Editing an antibody Fv against a DUF982 protein

A tryptophan on a helix sits amid the site where this antibody Fv meets its target, a DUF982 domain-containing protein from the Rhizobium/Agrobacterium group. Every structure and binding effect described here is computed, not measured.

Target sequence: MYPDLPVFIKPLEVEIDGIDQYRHAETAQDLAAMLLGGKWPKSAGGKFHTALWRSMEAIEWYVDADTARAAFVEAAHEVGMHVLPDDMAEIKKAS

Starting binder: VH: DVQLQESGPGLVKPSQSLSLTCTVTGYSIKSITGLNWIRQFPGNKLEWMGYIFNEEVTNYNPSLKSRISITRDTSKNQFFLQLNSVTTEDTATYYCAIPVRGGEYWGQGTLVTVSA VL: DIVLTQSPTIMSVSPGEKVTLTCSASSSGISGYIYWYQQKPGSSPKVWIYSTGKLASGVPARFSGSGSGTSYSLTISSMEAEDAASYFCLQTADSPLTFGGGTKLELK

Binder residues are marked heavy or light and numbered sequentially along each chain, not by an antibody scheme. Unmarked residues belong to the target. Each design is built on and compared with the parent sequence, the best so far.

1. Could heavy Y27L + light Y35F give the binder a tighter modelled hold? Heavy Y27 grazes target M1, while light Y35 hydrogen-bonds to E57 and rests against E57 and W61. No, the predicted hold is looser, and the parent sequence stays. No reliable pose emerges, but phenylalanine lacks the hydroxyl that bonded to E57, a plausible cost.

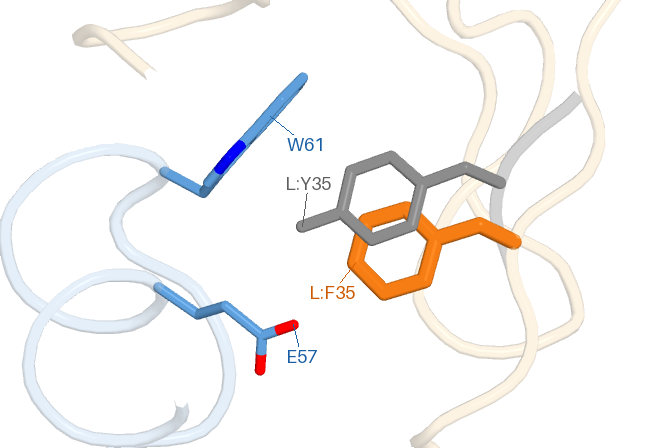
Light Y35F beside target E57 and W61, with the old side chain gray, the new one orange and target residues blue. The close-ups each come from a single predicted structure, whose polar contacts are dashed; the text follows the consensus of the predictions, so the two can differ.

2. What is the expected outcome of heavy F53G + light Y50W + light T92N? Heavy F53 lies against target L36, L52 and M56, light Y50 meets W61, and light T92 touches W53 and hydrogen-bonds to E57. Predicted binding is greatly diminished, so the edits are dropped. The pose is uncertain, though glycine probably leaves a hydrophobic patch uncovered.

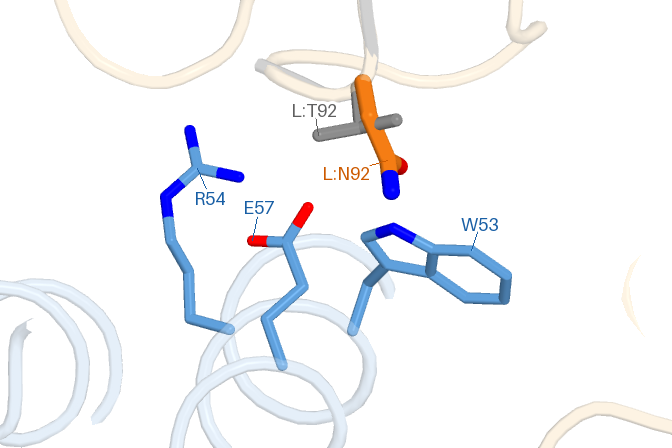
Light T92N, laid onto the parent's pose, with target W53, R54 and E57.

3. What would you expect heavy T58I + heavy G103K + light Y50S + light A93L to do to binding strength? Light Y50 rests on target W61, while heavy T58 only brushes H49, heavy G103 brushes W61, and light A93 skims T50 and R54. They are predicted to weaken it and are not kept. Without a dependable pose, lost cover over W61 is only a guess at the cause.

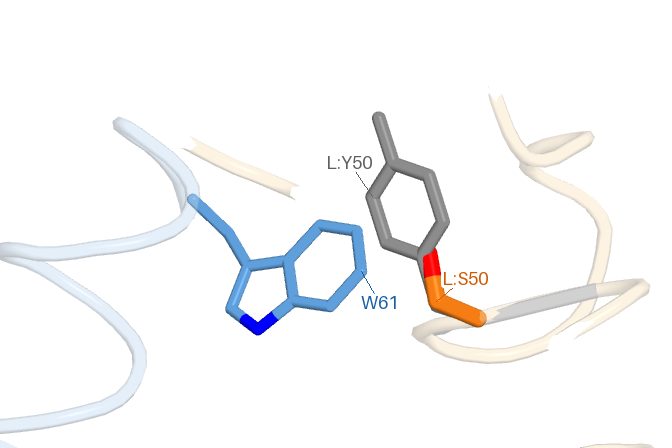
Light Y50S, laid onto the parent's pose, with target W61.

4. Is light Y50I + light S95V expected to make a better binder? Light Y50 contacts target W61, and light S95 has no stable partner. Yes, a far better one by prediction, and it becomes the parent sequence. Light I50 still meets W61, and light V95 reaches H49. That histidine also gains packing from heavy Y51 and a backbone hydrogen bond with light T92, while light Y35 bonds to W53. Heavy N59 leaves H49, and light T92 loses its E57 bond. Compact branched side chains may seat the binder better, though neither edit is tested alone.

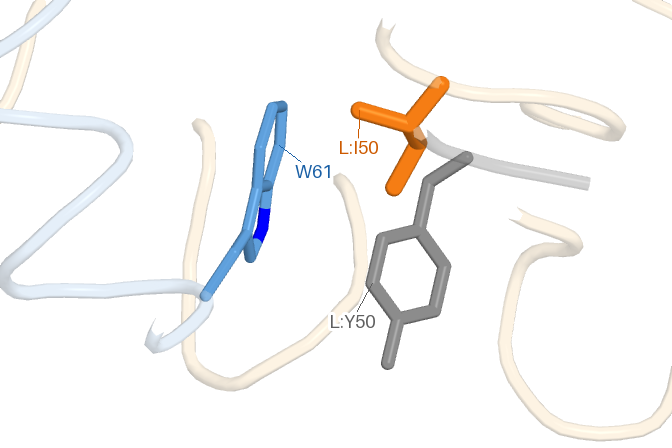
Light Y50I with target W61.

5. Which is predicted to bind more tightly, heavy P99S + light A56V + light A93Y or the parent sequence? Heavy P99 touches target M56 and W61, light A56 has no steady contact, and light A93 makes a backbone hydrogen bond with T50. Neither: the predictions look equivalent, so the parent stays. Heavy S99 keeps only M56, light V56 picks up W61, and light Y93 preserves the T50 bond. Gains and losses may simply cancel.

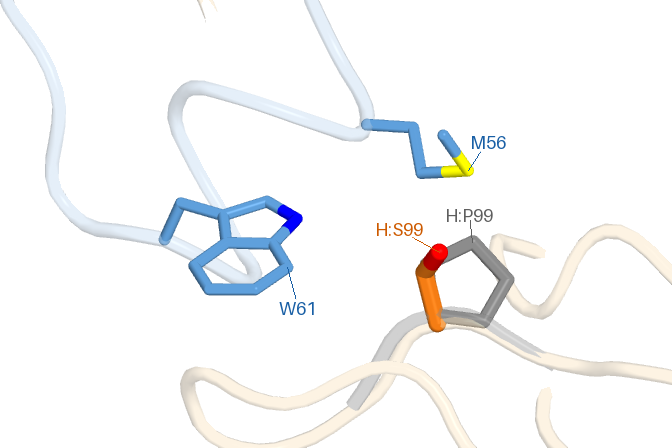
Heavy P99S with target M56 and W61.

6. Does heavy Y27H + heavy G34L + heavy F53W + light A93Y damage the interface? Heavy Y27 contacts target M1, heavy G34 grazes M56, heavy F53 covers L36, L52 and M56, and light A93 bonds with T50. No, predicted binding benefits, and this becomes the parent sequence. Heavy L34 and light Y35 now press against target W53, heavy W53 covers the same patch as the phenylalanine, and light Y93 leans on T50. Heavy H27 lets go of M1. Fuller hydrophobic packing along the helix probably outweighs that loss.

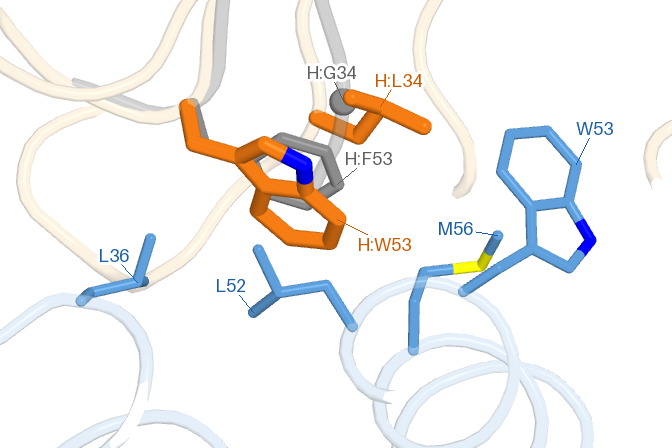
Heavy F53W + heavy G34L with target L36, L52, W53 and M56.

7. Could heavy W53L + light S31R + light T92N tighten the predicted hold? Heavy W53 covers target L36, L52 and M56, light S31 skims R54, and light T92 hydrogen-bonds with target H49 and W53. No, the modelled hold is far looser, and the parent stays. The pose shifts and heavy L53 misses M56, while light R31 forms a salt bridge with E74 and light N92 trades the bond to target W53 for bonds to R54. The new polar contacts apparently cannot repay the disturbed packing.

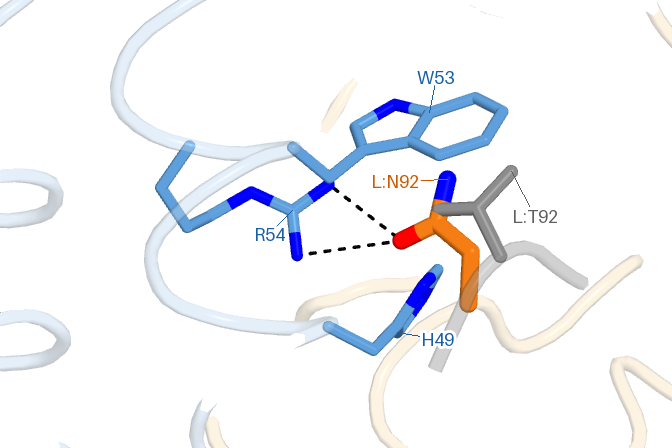
Light T92N with target H49, W53 and R54.

8. What binding outcome is expected of heavy T33L + heavy N54R + heavy E56D? Heavy T33 has no lasting contact, heavy N54 bonds to the backbone of target L36, and heavy E56 forms a salt bridge with K42. Predicted binding improves, making this the parent sequence. Both polar links vanish, but heavy L33 and heavy L34 close on M56, heavy W53 reaches target W53, and heavy E55 meets L36. Burying the nonpolar methionine more fully is a likely contributor.

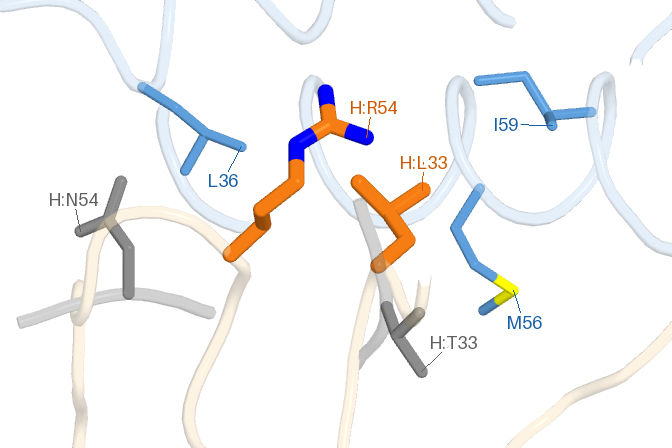
Heavy T33L + heavy N54R with target L36, M56 and I59.

9. What, if anything, would you expect heavy G102W + light I50Y + light K54F + light L97V to do to binding strength? Heavy G102 pairs backbone to backbone with target E60, and the three light residues touch W61, Y62 and W53, respectively. The edits are predicted to weaken binding greatly and are discarded. Heavy W102 meets Y62 but loses its E60 bond, light Y50 touches W61 and V63, light F54 leaves Y62, and light V97 falls short of target W53. Added bulk seems a poor trade for those close fits.

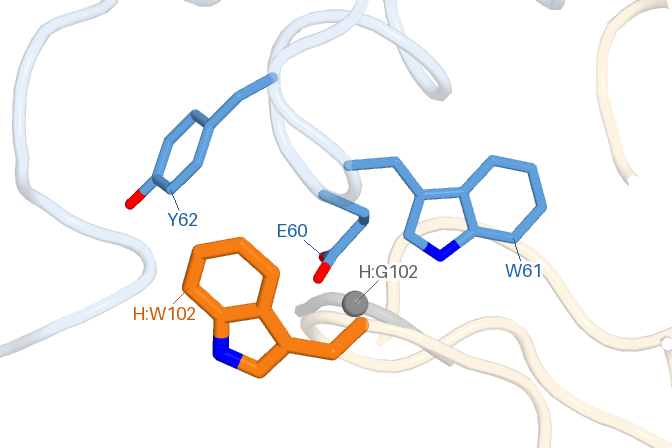
Heavy G102W with target E60, W61 and Y62.

10. Is heavy G26M + heavy V57D expected to make a better binder? Heavy G26 has no steady partner, while heavy V57 nestles against target L36 and F48. No, the prediction is far worse, and the parent stays. Heavy M26 also finds no partner, and heavy D57 keeps only F48. The likeliest cause is the aspartate, whose charge is costly to bury beside nonpolar side chains.

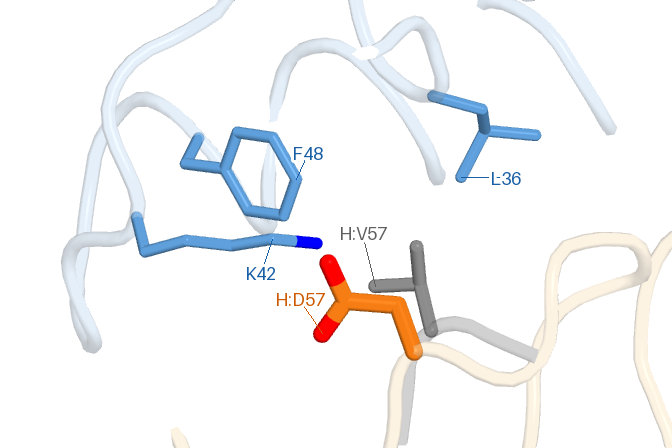
Heavy V57D with target L36, K42 and F48.

11. Compare heavy G26N + heavy P99Y + heavy G103I with the parent sequence: which is predicted to bind more tightly? Heavy G26 lacks a stable contact, heavy P99 touches target M56 and W61, and heavy G103 has a backbone hydrogen bond with W61. The parent leads by a wide predicted margin and is retained. Heavy Y99 meets M56, E60 and Y62, while heavy I103 only brushes Y62. Both lose W61, suggesting that bulk displaces this loop despite new backbone bonds from heavy G102.

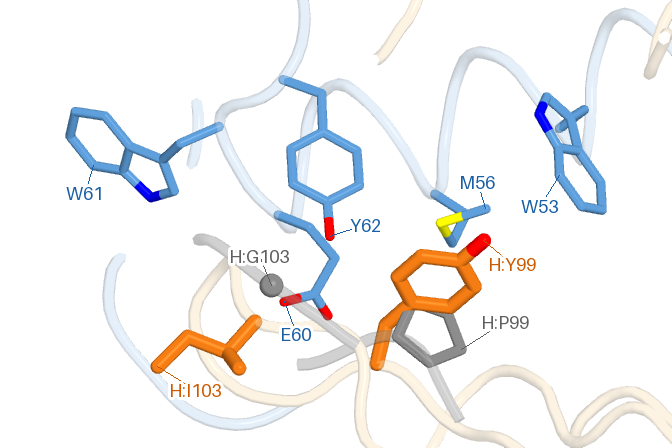
Heavy P99Y + heavy G103I with target W53, M56, E60, W61 and Y62.

12. Would light T92N + light L97Y damage the interface? Both original residues lie against target W53, and light T92 hydrogen-bonds with it and with H49. Yes, computed binding suffers badly, so the edits are dropped. Both replacements still touch W53, but light N92 bonds to R54 and E57 instead, the pose shifts, and heavy Y51 loses H49. Larger side chains here may push the binder out of register.

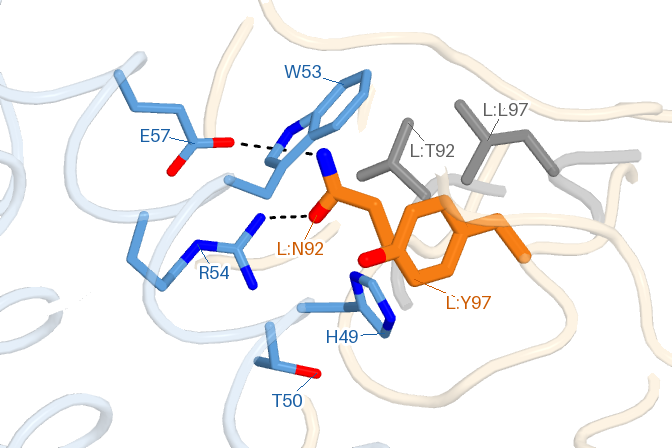
Light T92N + light L97Y with target H49, T50, W53, R54 and E57.

13. Could heavy Y51Q + heavy P99N + light I50Y give a tighter modelled hold? Heavy Y51 hydrogen-bonds to target H49 and touches H49 and W53, heavy P99 meets M56 and W61, and light I50 meets W61. No, a much looser hold is predicted, and the parent stays. Heavy Q51 scarcely reaches its partners, heavy N99 keeps only M56, and light Y50 remains on W61. Since a similar loss at heavy 99 is tolerated in design 5, the other edits are the stronger suspects.

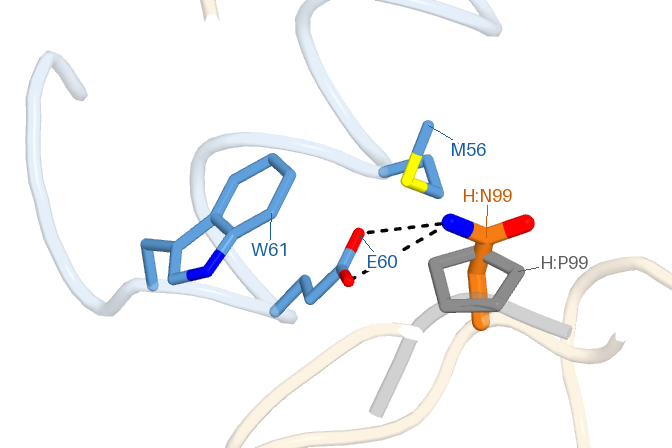
Heavy P99N with target M56, E60 and W61.

14. What is the expected outcome of heavy Y51R + heavy E55K + light V95T? Heavy Y51 engages target H49 and W53, heavy E55 touches L36, and light V95 sits against H49. Predicted binding is sharply diminished, and the edits are not kept. No trustworthy pose explains why, though losing an aromatic ring and adding positive charge may suit this largely nonpolar surface poorly.

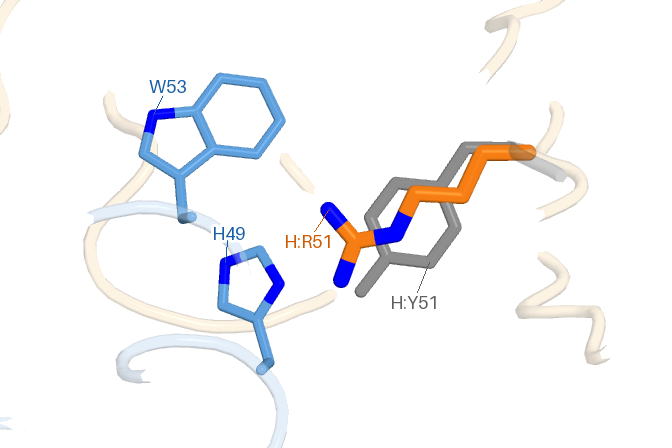
Heavy Y51R, laid onto the parent's pose, with target H49 and W53.

15. Can you tell whether heavy L34M + heavy N36A + light I50E damages the interface? Heavy L34 spans target W53 and M56, heavy N36 grazes target W53, and light I50 rests on W61. It does: predicted binding suffers, and the parent stays. Heavy M34 loses M56, heavy A36 has no steady contact, and light E50 hardly reaches W61. Thinner hydrophobic cover is the probable reason.

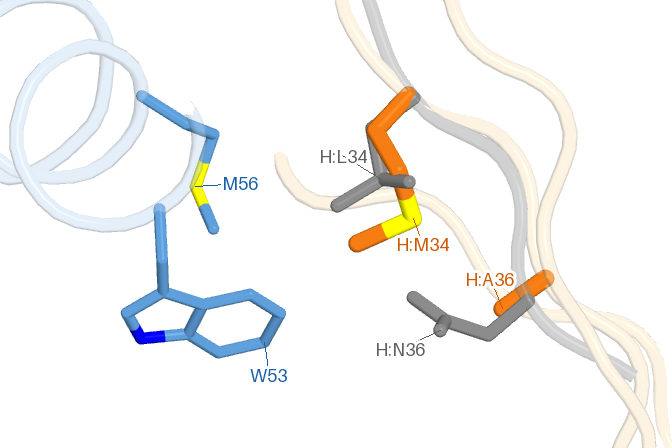
Heavy L34M + heavy N36A with target W53 and M56.

The best overall is design 8, which also carries the edits of designs 4 and 6. Its modelled interface is confident, and it is predicted to bind far better than the start.

Final binder: VH: DVQLQESGPGLVKPSQSLSLTCTVTGHSIKSILLLNWIRQFPGNKLEWMGYIWREDVTNYNPSLKSRISITRDTSKNQFFLQLNSVTTEDTATYYCAIPVRGGEYWGQGTLVTVSA VL: DIVLTQSPTIMSVSPGEKVTLTCSASSSGISGYIYWYQQKPGSSPKVWIISTGKLASGVPARFSGSGSGTSYSLTISSMEAEDAASYFCLQTYDVPLTFGGGTKLELK

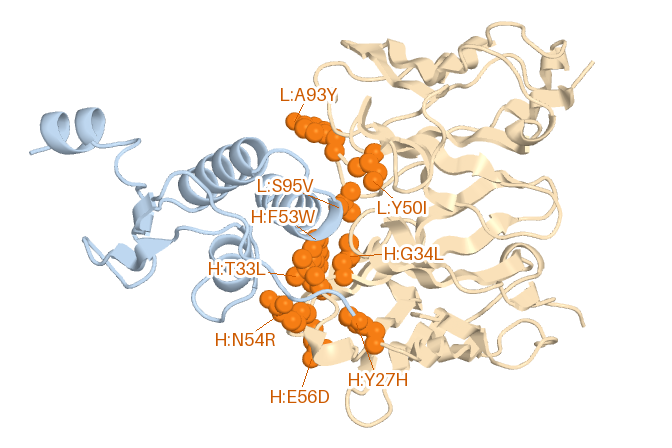
The whole final complex, with the target pale blue, the binder pale orange and side chains that differ from the start as orange spheres.

The predictions favor close hydrophobic cover of target W53, M56 and the neighboring L36, F48 and L52: leucines at heavy 33, heavy 34 and light 97, a large aromatic at heavy 53, and valine at heavy 57. They favor isoleucine at light 50 against W61, and valine at light 95 against H49. Hydroxyl-bearing heavy Y51, light Y35 and light T92 supply hydrogen bonds around target H49, W53 and E57, while glycines at heavy 102 and 103 let the backbone approach E60 and W61.

The predictions disfavor charge at heavy 51, heavy 57 or light 50, a smaller residue at heavy 53, asparagine at light 92, and bulk in place of those glycines. Because every design combines edits, each of these preferences remains an inference.